# Designing an antibody Fv against a YgiT-type zinc finger protein

The target is a bacterial YgiT-type zinc finger domain-containing protein: MDCFHCKSKMVKGMAPFSADRNGYHISWESIPAWVCPQCGEVYFEEDEVNHIQKALEKIDLETVALTSGTASR

The starting Fv, numbered sequentially along each chain (H: for heavy, L: for light, with target residues unprefixed), is: VH: QVQLVQSGAEVKKPGASVKVSCKASGYTFTNFSIHWVRQAPGQGLEWMGYIFSYNGHTKYHQNFKDRVTMTRDTSISTAYMELSRLRSDDTAVYYCAREPEKRSDVAKLYYWGQGTTVTVSS VL: DIVMSQSPSSLSASVGDRVTITCKSSQSPLYNAYGQGVLAWYQQKPGKSPKLLIYWASTLQSGVPDRFSGSGSGTDFTLTISSLQPEDFATYYCQQRSDIITFGQGTKLEIK

In silico complex, binder last:
């Protein structure tokens, strides 16, 4: 797969994933990804993102529960 | 202001070749890829490939790789798409398009040329 | 190749209607480092070049009216026009990018 930016050949590797959500920040240090060795561009595939999205959905619900006493909905 | 201006309409016979040009202005030509997308009458958009203007690296869709050649001339900021062994079903509008400036945005096509109509008829 | 299938192929609607167009991919698109799916929506009017509406599945391109919105994940994506205007009658395409770019076959939106 060619890097979308610099067009160098991307390689399968490991990369961090981070998300800023309403009420928290989370990161995973090492997730399988396509990585550009020249410019550092990173792309994730469905399997990785599905696990991440499931985790974020659960954390979103728990974050609302934790913070619901500080604001009206 | 980024602008892509394409060459004029062409009428060709089956078996001939056509070379469409795309002159870029308003940016550093060598920093970006030029994509080629075609559209047959009444049909959808079909991606043909790209050329990276910096080094001439090309990526072609499998349907065109045996007949398409994409080149560029950095001295006049112009990309070219040549399609050989033309058939009547190559009748289409041919567009050039550029990726945006932001690194994370390169998956989309924001700047488009006006299109070049190529008609292939006997 | 990743196949992008749009539904419906054509649609008749009136000004003020809420319109929904779907796009299914044969496999999930890639995601960027910010967790956004690499999927775009384009509008095209007859005789004109395509115009980018939505990228990263749900991000509105600058200058596009906010009646347009995009959503979806996995293989199922949706473009919504919340209140149809006369200038919105056009053909709409979804697009993914992996190693190559593929477009949906298009959805023609016509005045009823």
């Amino acid at each position: 797969m060619d890097c979308f930016h610099c067009k160098s050949k991307m390689v399968k590797g490991m990369a961090p994933f981070s998300a800023d959500r309403n009420g928290y920040h989370i990161s995973w240090e090492s997730i399988p990804a396509w990585v550009c060795p020249q410019c550092g561009e990173v792309y994730f595939e469905e399997d990785e993102v599905n696990h991440i999205q499931k985790a974020l959905e659960k954390i979103d619900l728990e974050t609302v529960a934790l913070t619901s006493g500080t604001a009206s909905r | 202001q980024v602008q892509l201006v394409q060459s004029g309409a062409e009428v060709k016979k089956p078996g001939a070749s056509v070379k469409v040009s795309c002159k870029a202005s308003g940016y550093t030509f060598t920093n970006f890829s030029i994509h080629w997308v075609r559209q047959a009458p009444g049909q959808g958009l079909e991606w043909m490939g790209y050329i990276f203007s910096y080094n001439g690296h090309t990526k072609y869709h499998q349907n065109f790789k045996d007949r398409v050649t994409m080149t560029r001339d950095t001295s006049i900021s112009t990309a070219y798409m040549e399609l050989s062994r033309l058939r009547s079903d190559d009748t289409a509008v041919y567009y050039c398009a550029r990726e945006p400036e932001k690194r994370s945005d390169v998956a989309k096509l924001y700047y488009w040329g006006q299109g070049t109509t190529v008609t292939v008829s006997s | 190749d990743i196949v992008m299938s749009q539904s419906p192929s054509s649609l008749s609607a009136s000004v003020g209607d809420r319109v929904t167009i779907t796009c299914k991919s044969s496999q999930s698109p890639l995601y960027n480092a910010y967790g956004q799916g690499v999927l775009a929506w384009y509008q095209q009017k007859p005789g004109k070049s395509p115009k980018l509406l939505i990228y990263w599945a749900s991000t509105l391109q600058s200058g596009v009216p906010d009646r347009f919105s995009g959503s979806g994940s996995g293989t199922d994506f949706t473009l919504t026009i919340s209140s149809l205007q006369p200038e919105d009658f056009a053909t709409y395409y979804c697009q993914q990018r992996s190693d190559i770019i593929t477009f949906g076959q298009g959805t023609k939106l016509e005045i009823k």

Every structure and outcome here is a computed prediction, not a laboratory measurement.

## Round 1: L:Y31S/L:V38E/L:D99N

L:Y31 shares a backbone hydrogen bond with F44 and rests against F44 and V49, while L:V38 meets F4 and Y43. L:D99 touches M1 and hydrogen-bonds to the backbone of D2, despite their like charges. What do these swaps mean for binding?

Predicted binding is reduced, so the starting design remains the running best. The variant cannot be placed reliably on the target. Removing an aromatic ring and putting a charge beside F4 could both weaken hydrophobic packing, but no swap is tested separately.

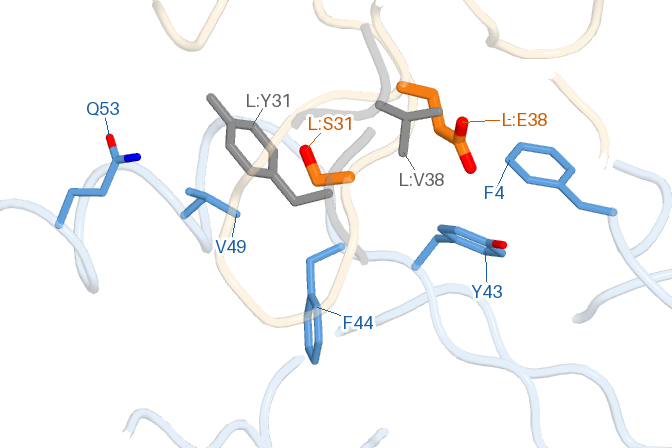
L:Y31S/L:V38E overlaid on the earlier pose, with old side chains gray, new ones orange and target residues, including F4, Y43 and F44, blue. Only one of the repeated predictions is pictured each time, with dashes for its possible hydrogen bonds; the text counts only contacts that most of the models share.

## Round 2: H:R103P/H:V106S

In CDR-H3, H:R103 lies against H5, C39 and E41, with a hydrogen bond to the C39 backbone and a salt bridge to E41. H:V106 touches F4 and H5. Would this pair be expected to raise or lower binding?

Raise it, most likely, and both swaps are carried forward. H:P103 still touches H5 and E41, while H:S106 keeps its packing and adds a hydrogen bond to H5. Elsewhere, H:F52 reaches C6 and H:K59 forms a salt bridge with D2. A stiffer loop and a new hydroxyl may together outweigh the arginine's lost bonds.

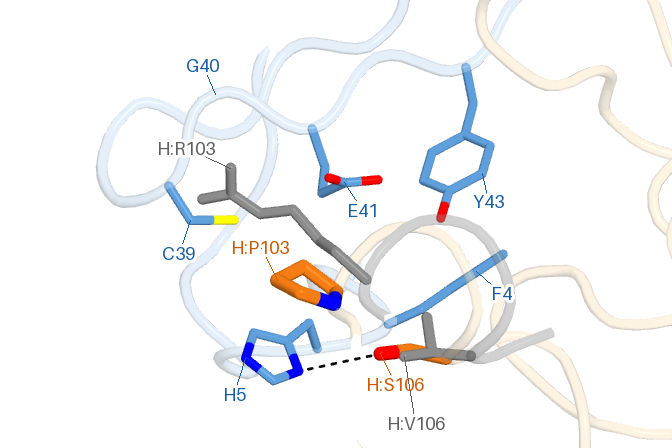
H:R103P/H:V106S beside F4, H5, C39 and E41.

## Round 3: L:A33I

L:A33, in CDR-L1, only grazes F17, V42 and F44. How does a larger isoleucine affect recognition of the target?

Predicted recognition looks essentially the same, and the swap is set aside. L:I33 settles against V42, but that hydrophobic contact seems to add little by itself.

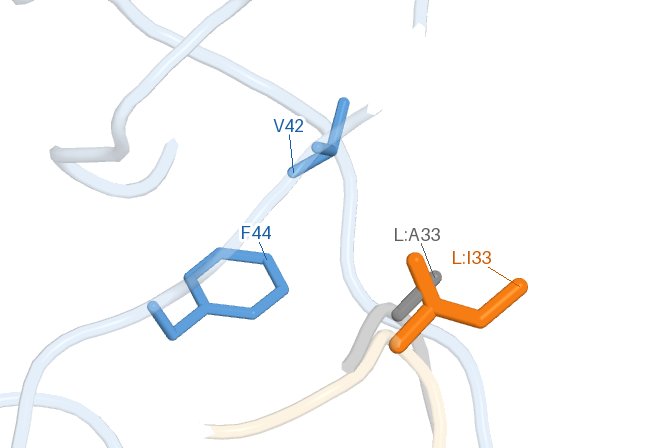
L:A33I beside V42 and F44.

## Round 4: H:S33A/H:F52Y/L:G35I

H:S33 in CDR-H1 hydrogen-bonds to K7, and H:F52 in CDR-H2 covers C6 and K7. L:G35 in CDR-L1 sits just within reach of F17, V49 and Q53. Is binding gained or reduced?

Sharply reduced, in the prediction, and the swaps are dropped. No dependable pose emerges. Added bulk at the glycine could crowd the target, though this round cannot separate the three effects.

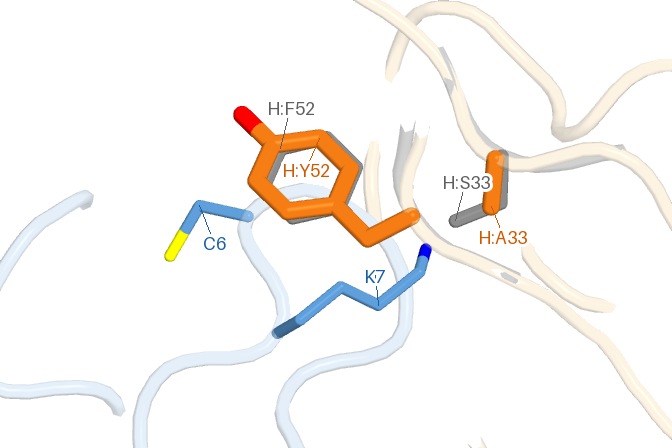
H:S33A/H:F52Y overlaid on the earlier pose, near C6 and K7.

## Round 5: H:S33A/L:A33I/L:S98G

H:S33 hydrogen-bonds to K7, L:A33 skims F17, V42 and F44, and L:S98 in CDR-L3 brushes F4. What follows for binding when both serines shrink and the alanine grows?

Modelled binding is enhanced, and all three swaps join the running best. H:A33 now only grazes K7, L:I33 rests on V42, L:G98 lightly touches M1 and F4, and H:S106 stops packing against H5. These contacts do not readily explain the gain. Since L:A33I alone changed little, the other swaps or the combination presumably matter.

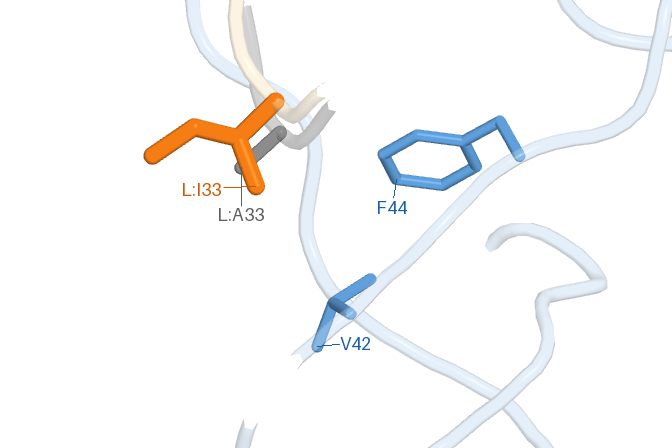
L:A33I with V42 and F44 alongside.

## Round 6: L:G35I

L:G35 has no side chain and makes only glancing contact with F17, V49 and Q53. Relative to the running best, should isoleucine here raise or lower binding?

It is predicted to lower binding greatly and is discarded. The variant has no reliable placement, perhaps because the loop needs glycine's small size or backbone freedom. This swap could be enough to account for round 4.

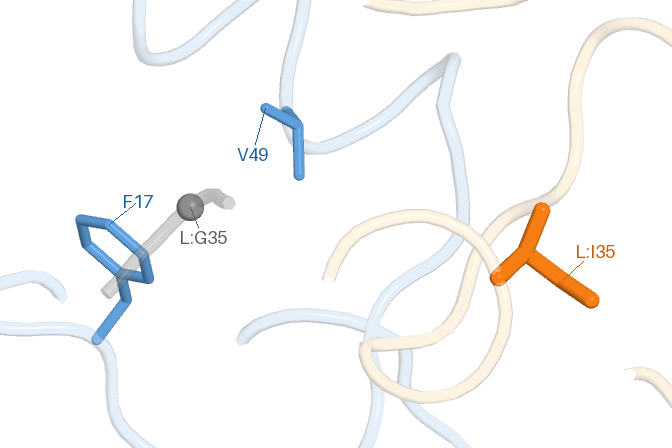
L:G35I overlaid on the earlier pose, near F17 and V49.

## Round 7: L:L30I

L:L30, in CDR-L1, nestles against M1 and Y43. What happens to recognition when leucine gives way to its isomer?

Computed recognition suffers, so leucine stays. L:I30 keeps both partners and adds F4, leaving the loss unexplained by contacts. Branching closer to the backbone may suit this site less well.

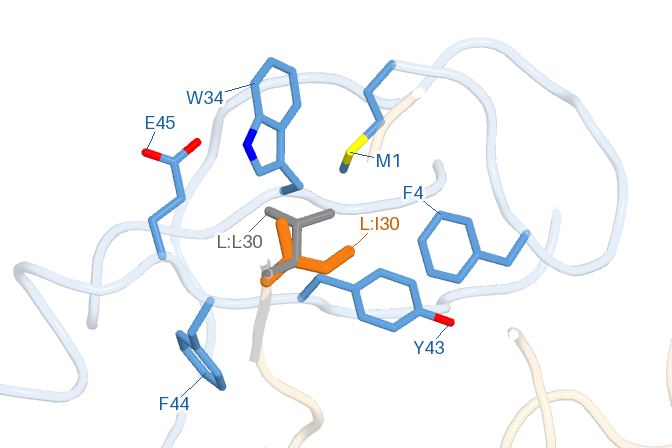
L:L30I among M1, F4, W34 and Y43.

## Round 8: H:F52G

The ring of H:F52 lies across C6 and K7. Is binding gained or reduced when it is removed?

Reduced, by prediction, and the swap is not kept. H:G52 makes no lasting contact with the target. L:L30 picks up F4, but that apparently cannot replace the ring's broad nonpolar surface.

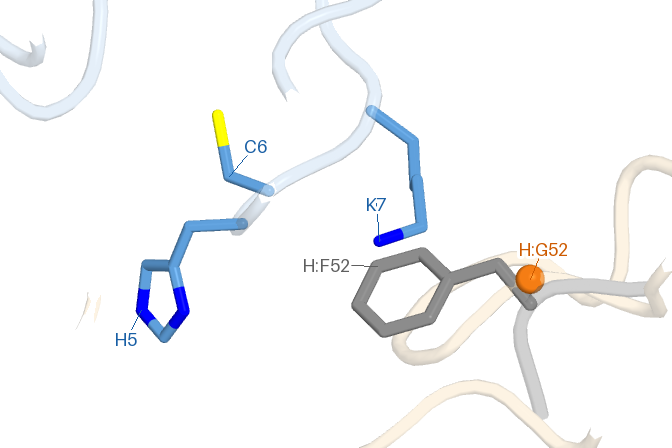
H:F52G beside H5, C6 and K7.

## Round 9: H:F52L/L:Y34W

H:F52 covers C6 and K7, while L:Y34 in CDR-L1 just brushes F17. What is the consequence for binding of leucine and tryptophan at these sites?

Predicted binding falls, and the running best stands. H:L52 holds K7 but misses C6, and L:W34 engages F17 no more than tyrosine did. L:L30 gains F4, while H:H57 loses its hydrogen bond to D2. Leucine may be an incomplete substitute for the flat ring, although tryptophan could share the blame.

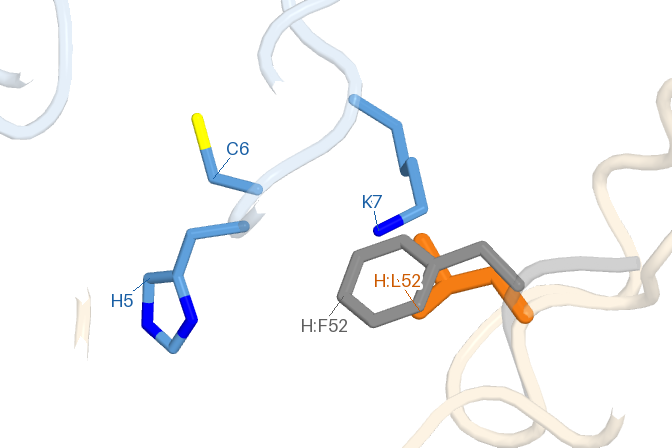
H:F52L beside H5, C6 and K7.

## Round 10: H:E99S

H:E99, in CDR-H3, forms a salt bridge with K7. Would serine be expected to raise or lower binding?

Lower it, most likely by a wide margin, so glutamate stays. H:S99 only grazes F4, and H:S106 gains a hydrogen bond to Y43. The likely cost is that short, neutral serine leaves the positive charge of K7 without its partner.

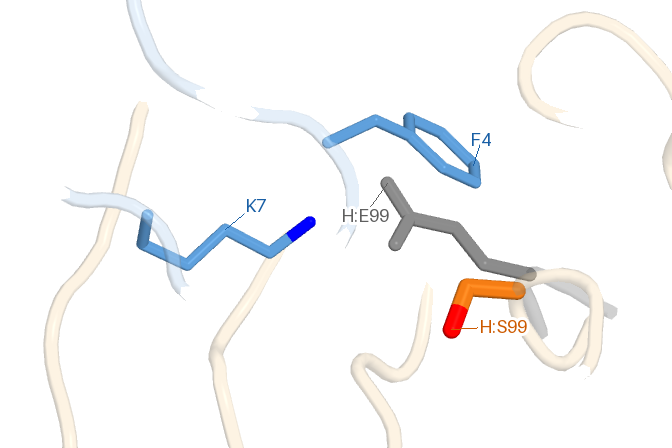
H:E99S near F4 and K7.

## Round 11: H:Y54G/H:S106I

H:Y54 in CDR-H2 has no consistent target contact, and H:S106 sits against F4. How do these swaps affect recognition?

Modelled recognition suffers badly, and neither is kept. H:G54 remains out of contact, H:I106 touches F4 and Y43, and L:L30 and L:V38 both gain F4. However, packing is lost between H:F52 and C6, H:P103 and E41, and L:Y31 and F44. The larger isoleucine may shift the target away from these partners, or the glycine may loosen CDR-H2.

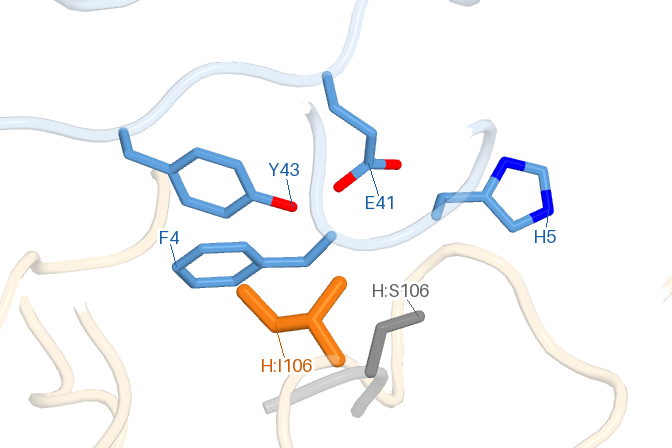
H:S106I among F4, H5, E41 and Y43.

## Round 12: L:L30Y

L:L30 offers M1 and Y43 a compact aliphatic surface. Is binding gained or reduced with tyrosine?

Predicted binding is reduced, and leucine is retained. L:Y30 keeps M1 but trades Y43 for W34 and E45. L:V38 gains F4, while the bond from H:H57 to D2 disappears. Together with round 7, this suggests that leucine's particular shape matters more than reaching extra neighbours.

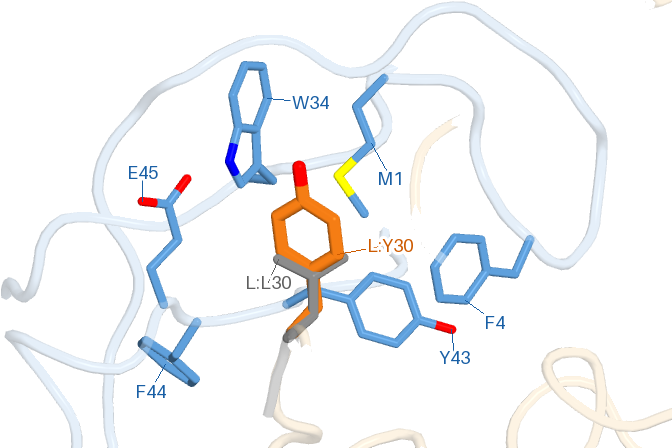
L:L30Y among M1, W34, Y43 and E45.

## Round 13: H:F52Q/L:V38H

H:F52 rests on C6 and K7, and L:V38 in CDR-L1 on Y43. What does making both sites more polar mean for binding?

Computed binding is greatly reduced, and the pair is dropped. H:Q52 touches K7 and hydrogen-bonds to the C6 backbone. L:H38 meets F4 instead of Y43, and L:L30 also gains F4. Meanwhile H:H57 loses its bond to D2, H:P103 its packing with E41, and L:Y31 its packing with E45. The new hydrogen bond seems a poor exchange for the nonpolar fit.

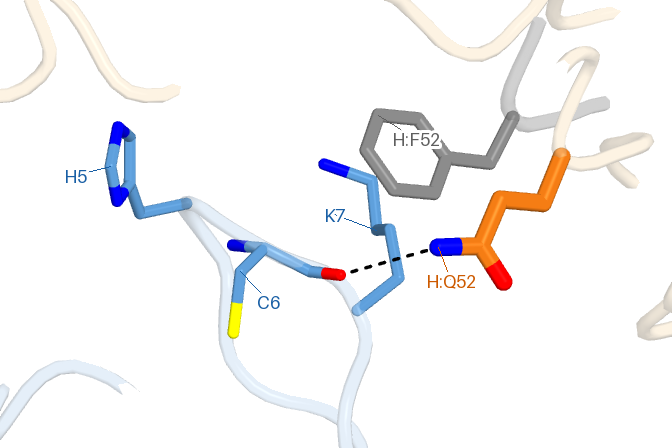
H:F52Q beside H5, C6 and K7.

## Round 14: H:P103N/H:S106T/L:S28A

H:P103 touches H5 and E41, and its backbone hydrogen-bonds to Y43. H:S106 meets F4, while L:S28 in CDR-L1 both touches and hydrogen-bonds to E46. Should these swaps raise or lower binding?

They are expected to lower it steeply, and none is kept. H:N103 slips out of contact, H:T106 keeps F4 and bonds to Y43, and L:A28 touches E46 without a hydrogen bond. H:K102 reaches C39, but H:A107 leaves F4 and L:Y31 stops packing with F44 and E45. Losing proline's rigidity may rearrange CDR-H3, though any of the swaps could contribute.

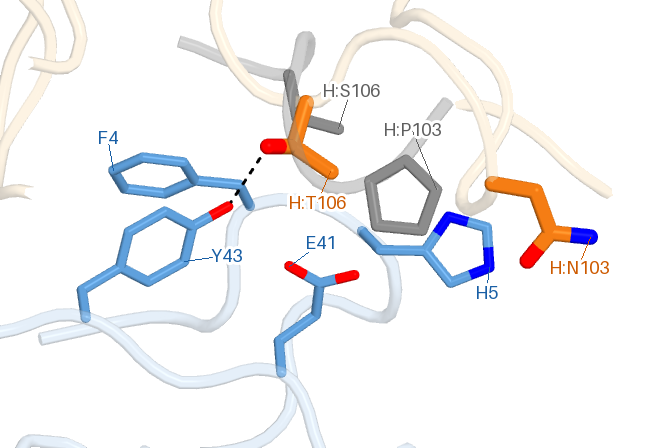
H:P103N/H:S106T near F4, H5, E41 and Y43.

## Round 15: H:P103Y/L:N32H/L:G98S

H:P103 engages H5, E41 and Y43. L:N32 in CDR-L1 skims Y43 and F44, as L:G98 does M1 and F4. How does recognition respond to enlarging all three?

Predicted recognition suffers severely, leaving the running best in place. No trustworthy pose is available to show why. The result fits a role for proline in shaping CDR-H3, but the light-chain swaps may also crowd the interface.

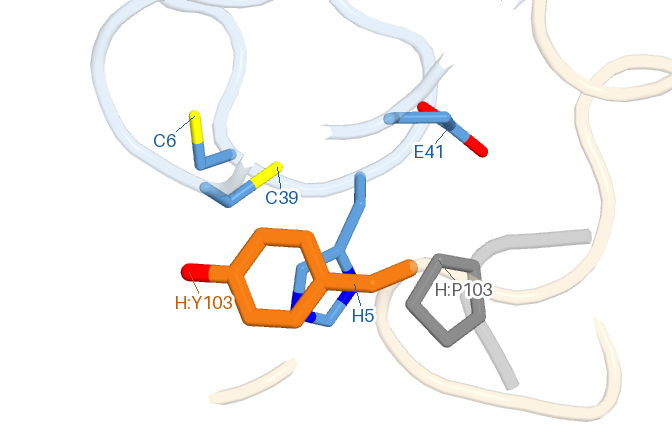
H:P103Y overlaid on the earlier pose, near H5, C6, C39 and E41.

## Round 16: H:K108H

H:K108, in CDR-H3, makes no sustained contact with the target. Is binding gained or reduced with histidine?

Gained, according to the prediction, and the variant becomes the running best. H:H108 also stays clear of the target, but nearby H:S106 regains its packing against H5. The benefit is probably indirect, with a shorter, mostly neutral side chain helping the loop settle.

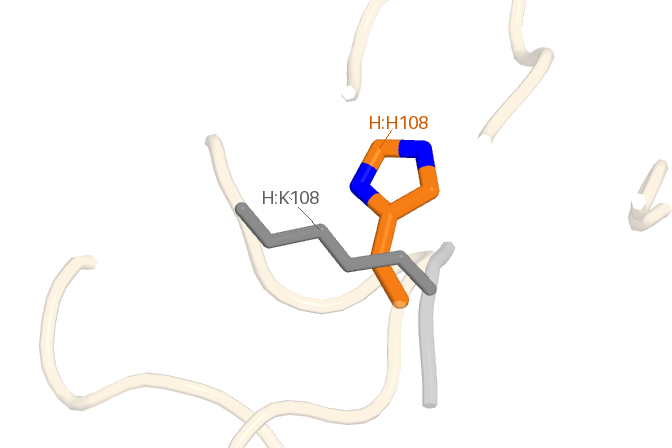
H:K108H, with no target residue close enough to be drawn.

## Round 17: H:F52Y/L:I33A

H:F52 covers C6 and K7, and L:I33 leans on V42. What is the consequence for binding of adding a hydroxyl to the first and returning the second to alanine?

Modelled binding is reduced, so neither swap stays. H:Y52 keeps K7 but loses C6, and L:A33 only brushes F17, S18, V42 and F44. L:D99 also parts from M1 and D2. Poorer packing at either swapped site could be responsible.

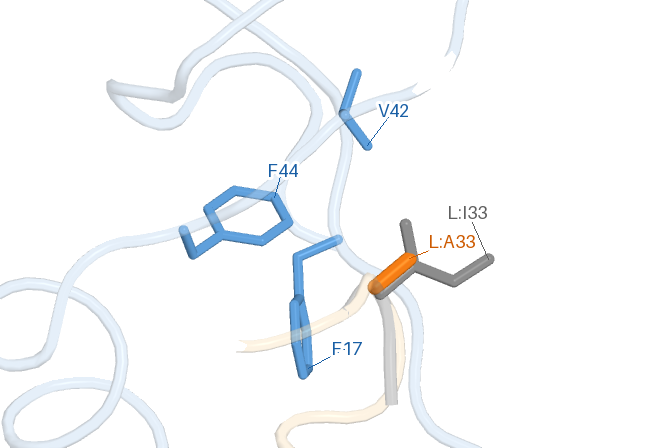
L:I33A near F17, V42 and F44.

## Round 18: H:K59R/L:G35P

H:K59, in CDR-H2, lies against D2 and forms a salt bridge with it. L:G35 grazes F17, V49 and Q53. Relative to the running best, would this pair raise or lower binding?

It is predicted to lower binding sharply and is discarded. H:R59 keeps the positive charge yet scarcely meets D2. L:P35 presses against F17 and V49, but L:Y31 loses its packing with F44, E45 and E46. Proline may distort CDR-L1, with the missing salt bridge adding to the cost.

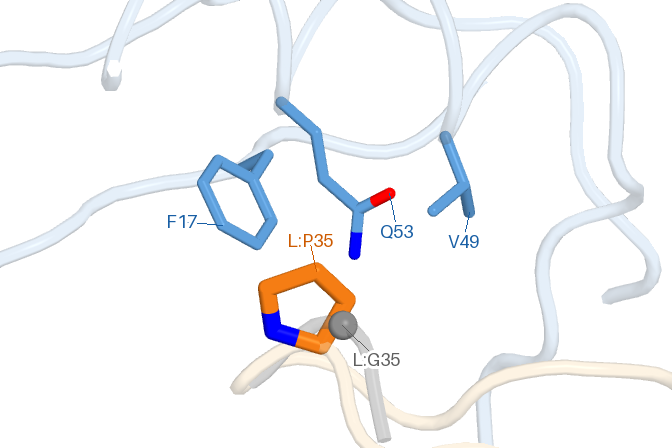
L:G35P beside F17, V49 and Q53.

## What the target wants from a binder

The overall best design, from round 16, carries H:S33A/H:R103P/H:V106S/H:K108H/L:A33I/L:S98G. It is predicted to bind far better than the start, with moderate confidence in its modelled interface.

Its sequence is: VH: QVQLVQSGAEVKKPGASVKVSCKASGYTFTNFAIHWVRQAPGQGLEWMGYIFSYNGHTKYHQNFKDRVTMTRDTSISTAYMELSRLRSDDTAVYYCAREPEKPSDSAHLYYWGQGTTVTVSS VL: DIVMSQSPSSLSASVGDRVTITCKSSQSPLYNIYGQGVLAWYQQKPGKSPKLLIYWASTLQSGVPDRFSGSGSGTDFTLTISSLQPEDFATYYCQQRGDIITFGQGTKLEIK

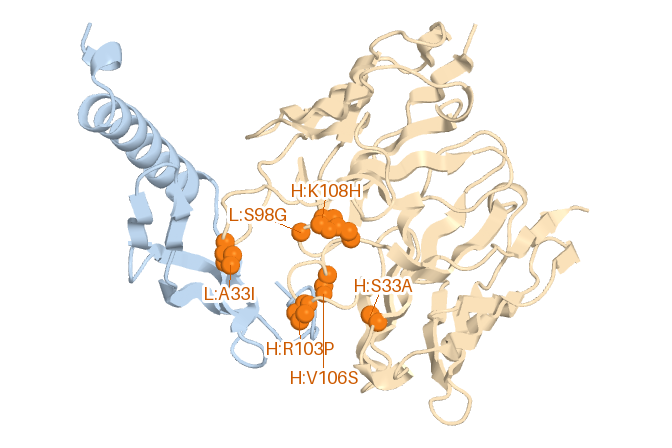
The whole final complex, with the target pale blue, the binder pale orange and side chains that differ from the start as orange spheres.

Around K7, the predictions favor an acid at H:E99 and aromatic packing from H:Y50 and H:F52. Every variant replacing that phenylalanine fares worse, though only glycine is tested alone. D2 takes polar partners: hydrogen bonds from H:Y50 and H:H57, a salt bridge from H:K59, and a bond to its backbone from L:D99.

On the light chain, they favor closely fitted hydrophobic groups, with L:L30 against M1, F4 and Y43, L:I33 on V42, and L:Y31 along F44, E45, E46 and V49. L:W56 and L:R97 add packing on Y43 and F4 respectively, and the hydroxyl of L:S28 bonds to E46.

Over F4 and H5, they favor the compact residues H:P103, H:S106 and H:A107, apparently supported by H:H108. The proline and serine arrive together, as do H:A33, L:I33 and L:G98, so credit belongs to each group.

The predictions argue against removing the acid that faces K7, reshaping L:L30, or putting a bulky or rigid residue at L:G35. More tentatively, they disfavor polar replacements for L:V38 and larger residues at H:S106. A new contact seldom helps here when the established ones shift to make room for it.